Designing a nanobody against a head decoration protein

The target is the head decoration protein from Mycolicibacterium fortuitum, or possibly one domain of it. The site combines a helical patch (A122, N123, K125, T126 and D127) with loop residues including D69, L71, G74, E76 and V77.

Target sequence: MTDISVHSSSYQVDNREWLVGTHGVDLTPGVTLDISKFTQGTHFQNGFIKSGTVLAKITASGLYGPYDDSLSNGQEVAAGLLFSFIKAVDTTGAVKTKASGALFVHGGVKESKLPANSGINANAKTDLSKIVWL

Starting nanobody: EVQLQASGGGLVQPGGSLRLSCAASGISLRYYYLSWYRQAPGKQREVVATITNGGRTYYQDSVEGRFTISRDMAKNTVYLQMNSLKPEDTAVYFCNARSAENPYLRYWGQGTQVTVSS

Predicted starting complex, target first:
């Protein structure tokens, strides 16, 4: 038994298949995610929040949660895509409350390569005006 | 006072058609993105179609090719033409206006029921 086989979440690879070209990758503002707003069966893959997940700023806290067009707390306006996957569990396997992330706001995106449950929809695309959808 | 009045729902057989209308007052459609949402029992409300203030349209994948969003600027009204209706299209449909200038400024119409069953 090696540590590699015990840590299956460490096999999560962020290849960013959704990213087209290198435009916009040099300016990815840092944000803090409110992990409590993310749902285990929807947004997590192997303990990670997937890159390409659509993010929105929660007005009251200034923290970022998943884009959800049905809400009215600020999450209903897409702000960008999570640029790099985020480990959402600590070393004990417990879900974190907050995590740092990078926001992709400008560049080319292949929509068909976004992760399952990214949150992308018609209104997210209208909010993300600096992204070219391919 | 902004008001959105949705109408045109009803009972229809699979393969049938309906046209929803949403008359707006208190706003001019040229400054707003207009959307149709739907909500089935026990499900979250979801956007099915959007038309921007510039006239570009976007659709949910499951309705693309079957539904058409349009607007009549003279009547200040947005429409959803729904063709080839399926039982999974059964839901309460809502129109929504979202300011192009301030996307947090939103107005909701009352729902209109669409039921597709044999």
């Amino acid at each position: 038994m090696t540590d590699i086989s015990v840590h299956s979440s460490s096999y999560q690879v962020d290849n960013r298949e959704w990213l087209v070209g290198t435009h916009g990758v040099d300016l990815t503002p840092g944000v803090t995610l409110d992990i409590s707003k993310f749902t285990q069966g929807t947004h997590f893959q192997n303990g990670f929040i997937k890159s390409g997940t659509v993010l929105a700023k929660i007005t009251a806290s200034g923290l970022y949660g998943p884009y959800d067009d049905s809400l009215s707390n600020g999450q209903e306006v897409a702000a960008g895509l999570l640029f790099s996957f985020i480990k959402a569990v600590d070393t004990t396997g417990a879900v974190k409350t907050k995590a740092s992330g990078a926001l992709f706001v400008h560049g080319g995106v292949k929509e068909s390569k976004l992760p399952a449950n990214s949150g992308i929809n018609a209104n997210a695309k209208t909010d993300l005006s600096k992204i070219v959808w391919l | 006072e902004v008001q959105l009045q949705a109408s045109g729902g009803g009972l229809v057989q699979p393969g049938g058609s309906l046209r929803l209308s949403c008359a707006a007052s208190g706003i001019s459609l040229r400054y707003y993105y207009l959307s149709w949402y739907r909500q089935a029992p026990g499900k979250q409300r979801e956007v099915v179609a959007t038309i921007t203030n510039g006239g570009r349209t976007y659709y949910q994948d499951s309705v693309e090719g079957r539904f058409t969003i349009s607007r009549d600027m003279a009547k200040n009204t947005v429409y959803l033409q729904m063709n080839s209706l399926k039982p999974e299209d059964t839901a309460v449909y809502f129109c929504n206006a979202r300011s192009a200038e301030n996307p947090y400024l939103r107005y909701w119409g009352q729902g209109t029921q669409v039921t597709v069953s044999s």

Residues are numbered sequentially along each chain, not by an antibody scheme. Every structure and outcome here is computed, with nothing measured in a lab. Each round makes replacements in the nanobody and compares the variant with the reference, the best design up to that point.

Round 1. The nanobody's Y104, in CDR3, rests against the target's G74, E76 and V77. What is Y to R at position 104 likely to do to binding?

Result: Likely diminish it greatly. The variant has no reliable modelled placement on the target. Arginine might seem a match for acidic E76, but this surface may prefer a flat ring to a flexible charged chain.

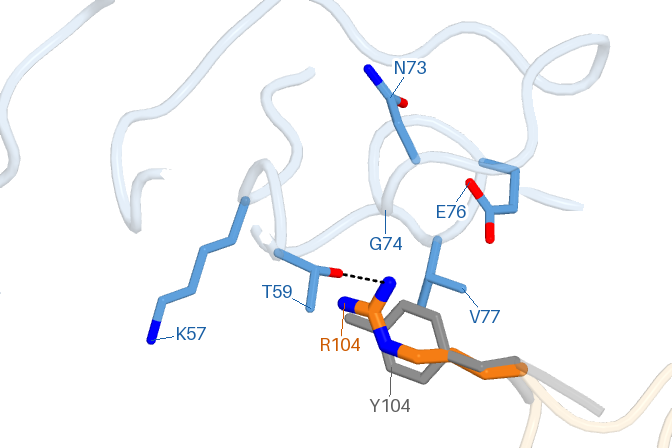
Y to R at position 104 near the target's G74, E76 and V77, with the old side chain gray, the new one orange and target residues blue. Dashes in these pictures mark polar contacts in a single prediction; the text goes by what most predictions agree on, which may be fewer bonds.

Round 2. How does Y to H at position 104, facing the same three target residues, change binding?

Result: It leaves predicted binding about as is, so the reference stays. Histidine still lies against G74 and V77 and hydrogen bonds to E76, which may offset its smaller ring.

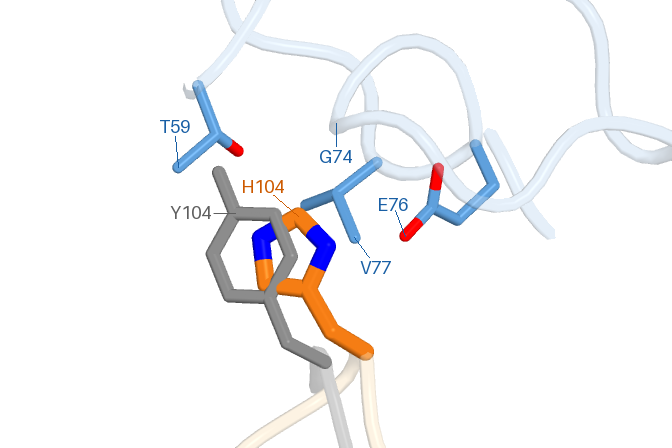
Y to H at position 104 with the target's T59, G74, E76 and V77.

Round 3. In CDR3, R98 touches the target's N123, hydrogen bonds to T126 and forms a salt bridge with D127. R106 pairs with the target's D69, and both touches E76 and bonds to its backbone. How does a variant with R to Y at position 98 and R to N at position 106 fare?

Result: It is predicted to fare far worse, and its position on the target is uncertain. Losing two positive charges opposite acidic residues is a plausible cause, though this round cannot divide the blame.

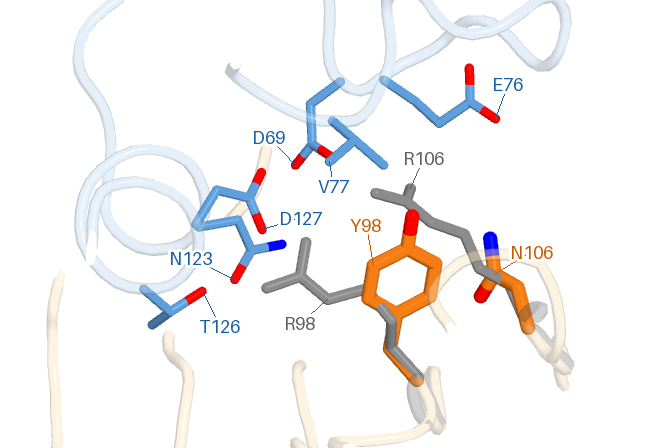
R to Y at position 98 and R to N at position 106, overlaid on the reference pose near the target's D69, E76, T126 and D127.

Round 4. What is R to Y at position 98 likely to do alone, replacing the partner of the target's N123, T126 and D127?

Result: Likely diminish binding, again without a dependable pose. Neutral tyrosine cannot form the salt bridge to D127. The drop is smaller than in round 3, suggesting that the replacement at 106 carries its own cost.

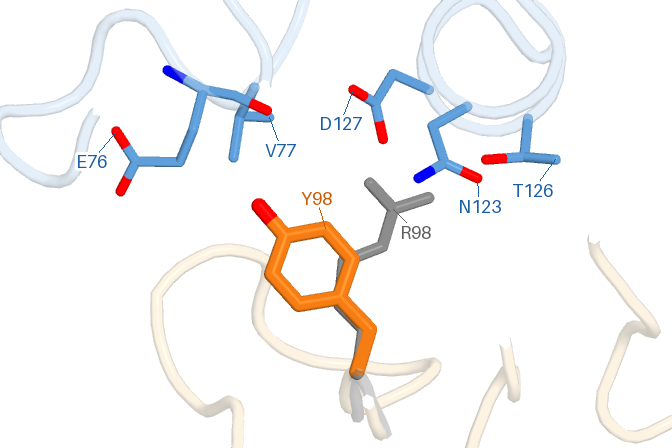
R to Y at position 98, overlaid on the reference pose near the target's N123, T126 and D127.

Round 5. Y58, in CDR2, lies against the target's A122, K125 and T126, while R98 pairs with D127. How do Y to D at position 58 and R to Q at position 98 change binding?

Result: They sharply erode predicted binding, and no clear pose emerges. One removes a broad packing surface and the other a charge, so either or both could be responsible.

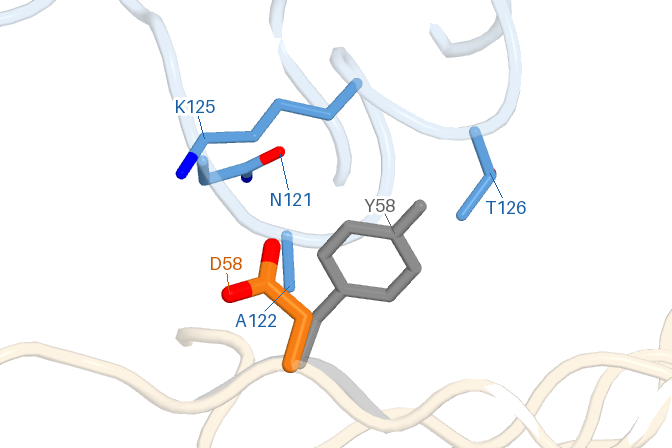
Y to D at position 58, overlaid on the reference pose near the target's A122, K125 and T126.

Round 6. R98 faces the target's D127, and Y104 covers G74, E76 and V77. How does a variant with R to D at position 98 and Y to I at position 104 fare?

Result: It fares far worse in the prediction, with no settled placement. Aspartate probably repels D127 and isoleucine lacks a ring, but their effects are not separated.

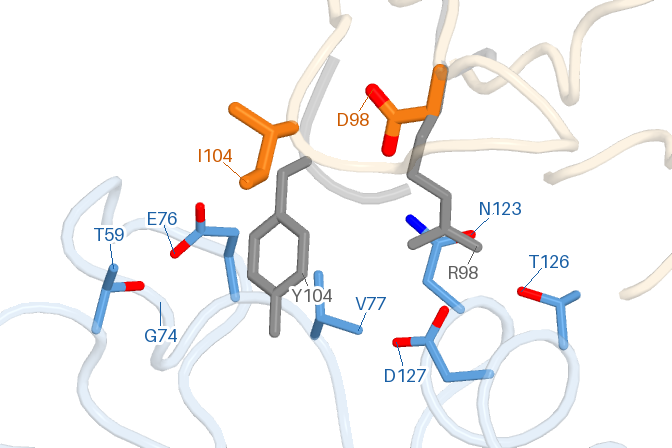
R to D at position 98 and Y to I at position 104, overlaid on the reference pose near the target's E76, V77, T126 and D127.

Round 7. T50, in CDR2, hydrogen bonds to the target's N123, and Y104 sits on the G74 to V77 loop. What are T to S at position 50 and Y to H at position 104 likely to do to binding?

Result: Likely enhance it, and both carry forward into a new reference. S50 keeps the bond to N123 and now touches A122, H104 bonds to E76, and the nanobody's T52 gains contact with T126. Histidine alone made little difference, so the gain may come from the smaller serine letting CDR2 settle closer, or from the combination.

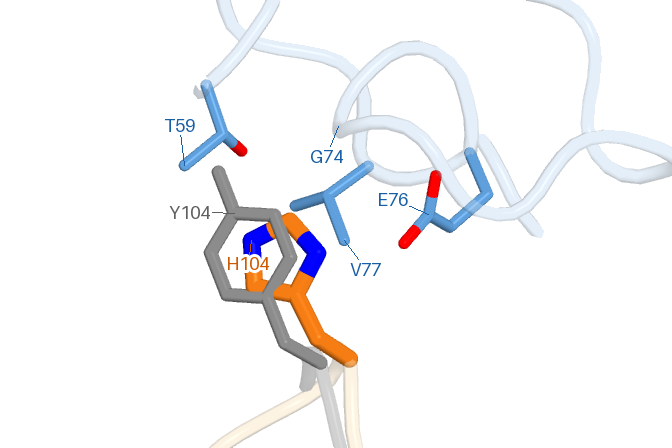
Y to H at position 104 beside the target's T59, G74, E76 and V77.

Round 8. A100, in CDR3, has no consistent contact with the target. How does A to V at position 100 change binding?

Result: It boosts predicted binding, and V100 joins the reference. The contacts do not explain this: valine makes no lasting contact either, and the nanobody's S35 and S50 lose hydrogen bonds to N123. An effect on the shape of CDR3 is one possibility.

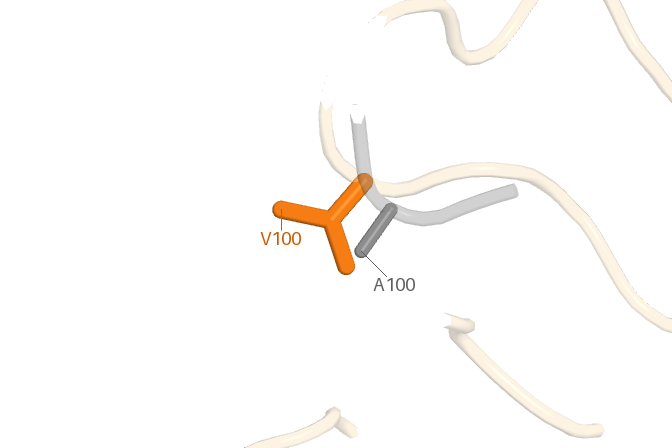
A to V at position 100, with no target residue near enough to draw.

Round 9. H104 touches the target's G74 and V77 and bonds to E76. R106 now bonds to the backbone of D69 and L71, forms a salt bridge with D69 and leans on E76. How does a variant with H to L at position 104 and R to G at position 106 fare?

Result: It is expected to fare far worse, and cannot be placed with confidence. Neither new residue has a polar side chain, so together they probably undo the hold on this acidic loop.

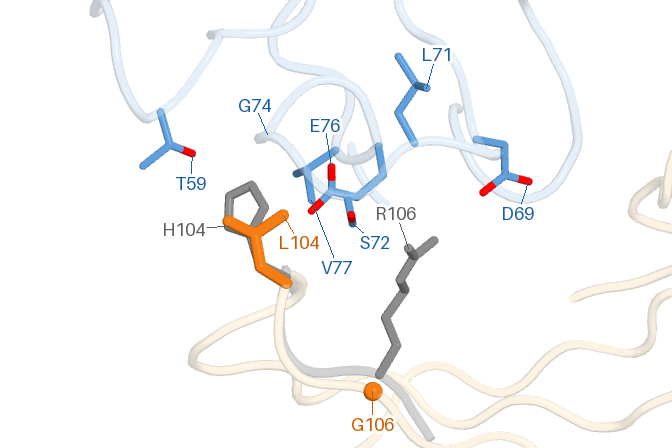
H to L at position 104 and R to G at position 106, overlaid on the reference pose near the target's D69, L71, E76 and V77.

Round 10. What is R to M at position 106 likely to do, opposite the target's D69, L71 and E76?

Result: Likely diminish binding severely, leaving the pose unresolved. Methionine keeps much of arginine's length but lacks its charge and hydrogen bond donors, so reach alone seems insufficient.

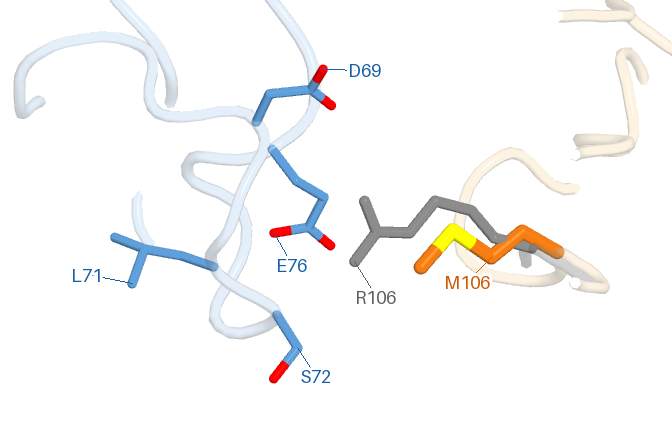
R to M at position 106, overlaid on the reference pose near the target's D69, L71 and E76.

Round 11. H104 lies on the target's G74 and V77 and bonds to E76. How does H to Y at position 104, restoring the starting residue, change binding?

Result: It strongly erodes predicted binding. Tyrosine touches the target's T59, G74 and V77 but loses the bond to E76. The two rings were about equal in round 2, so histidine's advantage appears to depend on having S50, V100 or both.

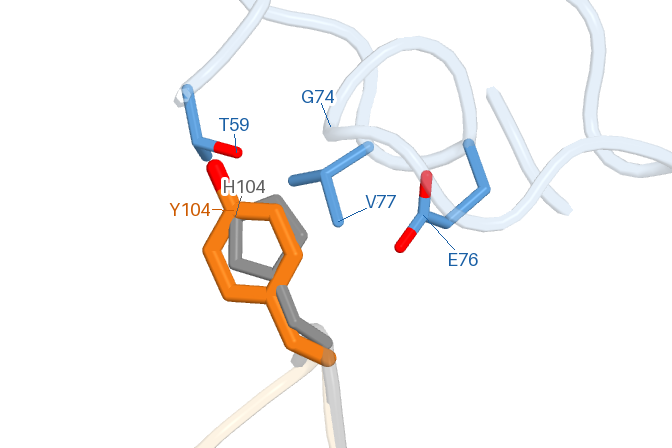
H to Y at position 104 with the target's T59, G74, E76 and V77.

Round 12. R98 now hydrogen bonds to the target's N123 and T126 and pairs with D127. How does a variant with R to K at position 98 fare?

Result: It is predicted to fare better, and becomes the reference. Lysine keeps all those interactions and adds a hydrogen bond to the backbone of N123. Its compact charged tip may fit the helix more closely while supplying the positive charge that tyrosine, glutamine and aspartate lack.

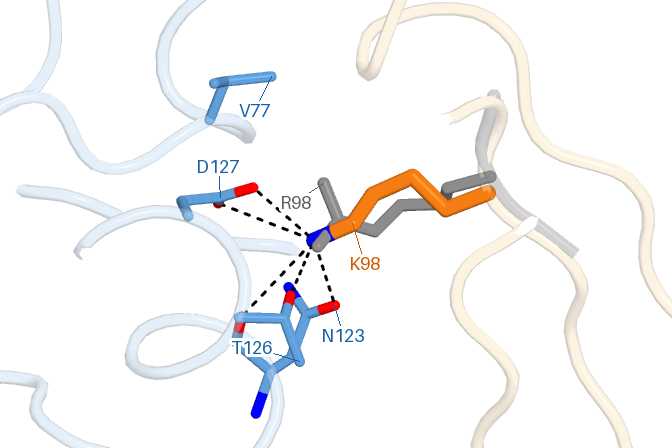
R to K at position 98 with the target's N123, T126 and D127.

Round 13. Y58 now spans the target's A122, K125, T126 and W133, while neighbouring Y59 only grazes A122. What are Y to Q at position 58 and Y to I at position 59 likely to do to binding?

Result: Likely diminish it greatly. Q58 keeps A122 and K125 but loses T126 and W133, while I59 still just brushes A122. The nanobody's Q60 gains contacts with N121 and A122, but K98 loses its bond to the backbone of N123. The missing ring at 58 is a suspect, though position 59 may contribute.

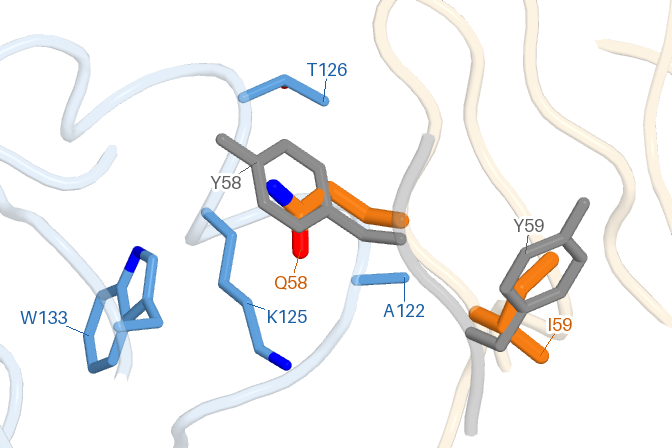
Y to Q at position 58 and Y to I at position 59 near the target's A122, K125, T126 and W133.

Round 14. T52, in CDR2, rests on the target's T126. How does T to L at position 52 change binding?

Result: It erodes predicted binding. Leucine still touches T126, but Y58 no longer does, suggesting that the larger side chain crowds its neighbour off the helix.

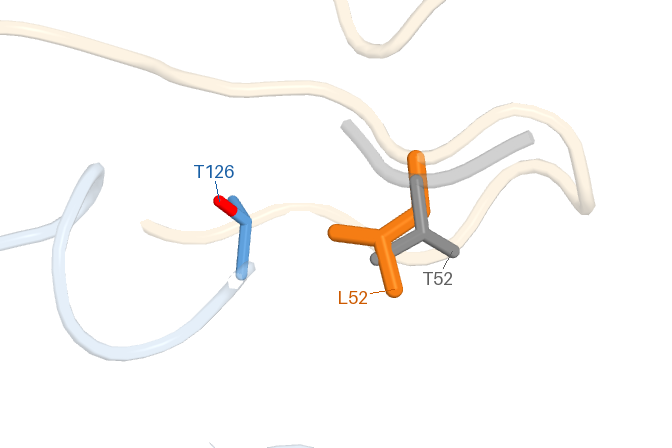
T to L at position 52 beside the target's T126.

Round 15. Y58 covers the target's A122, K125, T126 and W133. How does a variant with Y to I at position 58 fare?

Result: It fares worse in the prediction. Like glutamine, isoleucine reaches only A122 and K125. The nanobody's V47, S50 and T52 also lose contact with N123, A122 and T126, respectively. Hydrophobicity alone apparently cannot substitute for tyrosine's broad ring.

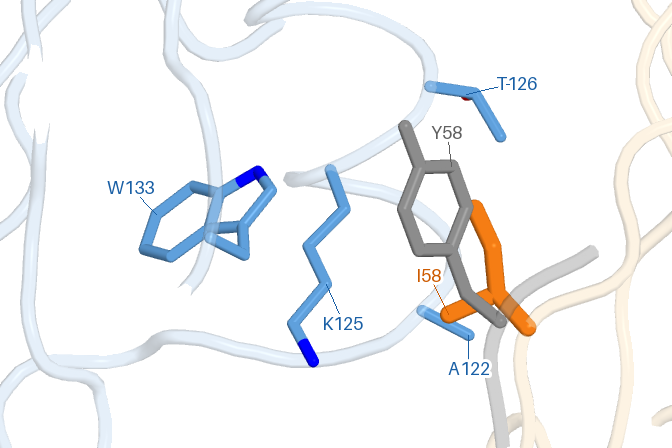
Y to I at position 58 with the target's A122, K125, T126 and W133.

The best design overall is the reference from round 12, carrying S50, K98, V100 and H104. It is predicted to bind far better than the starting nanobody, and its interface is modelled with confidence.

Final nanobody: EVQLQASGGGLVQPGGSLRLSCAASGISLRYYYLSWYRQAPGKQREVVASITNGGRTYYQDSVEGRFTISRDMAKNTVYLQMNSLKPEDTAVYFCNAKSVENPHLRYWGQGTQVTVSS

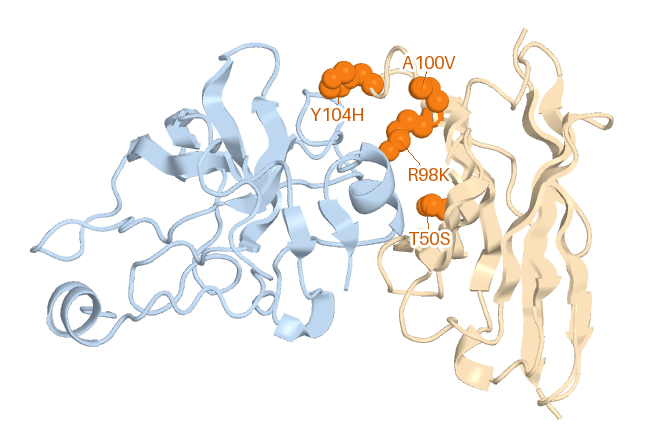
The final complex, with the target pale blue, the nanobody pale orange and the side chains that differ from the start as orange spheres.

Against the target's helix, the predictions favor a positive residue at nanobody position 98, preferably lysine, to pair with D127 and bond to N123 and T126. They favor tyrosine at 58, spanning A122 to W133, with small residues beside it: serine at 50, judged only alongside H104, and threonine at 52. Against the acidic loop, they favor arginine at 106, which in the final model bonds to the backbone of D69 and L71, and histidine at 104 to cover G74 and V77 and bond to E76. Valine at 100 helps for reasons the contacts leave open.

The nanobody's Y33, Y37, V47 and P103 also support the interface but are never varied, and neither is D61, which sits near the like-charged E111 of the target. The predictions argue against removing the positive charge at 98 or 106, giving up the ring at 58, putting leucine at 52, or using arginine at 104. Once S50 and V100 are in place, they also disfavor a return to tyrosine at 104.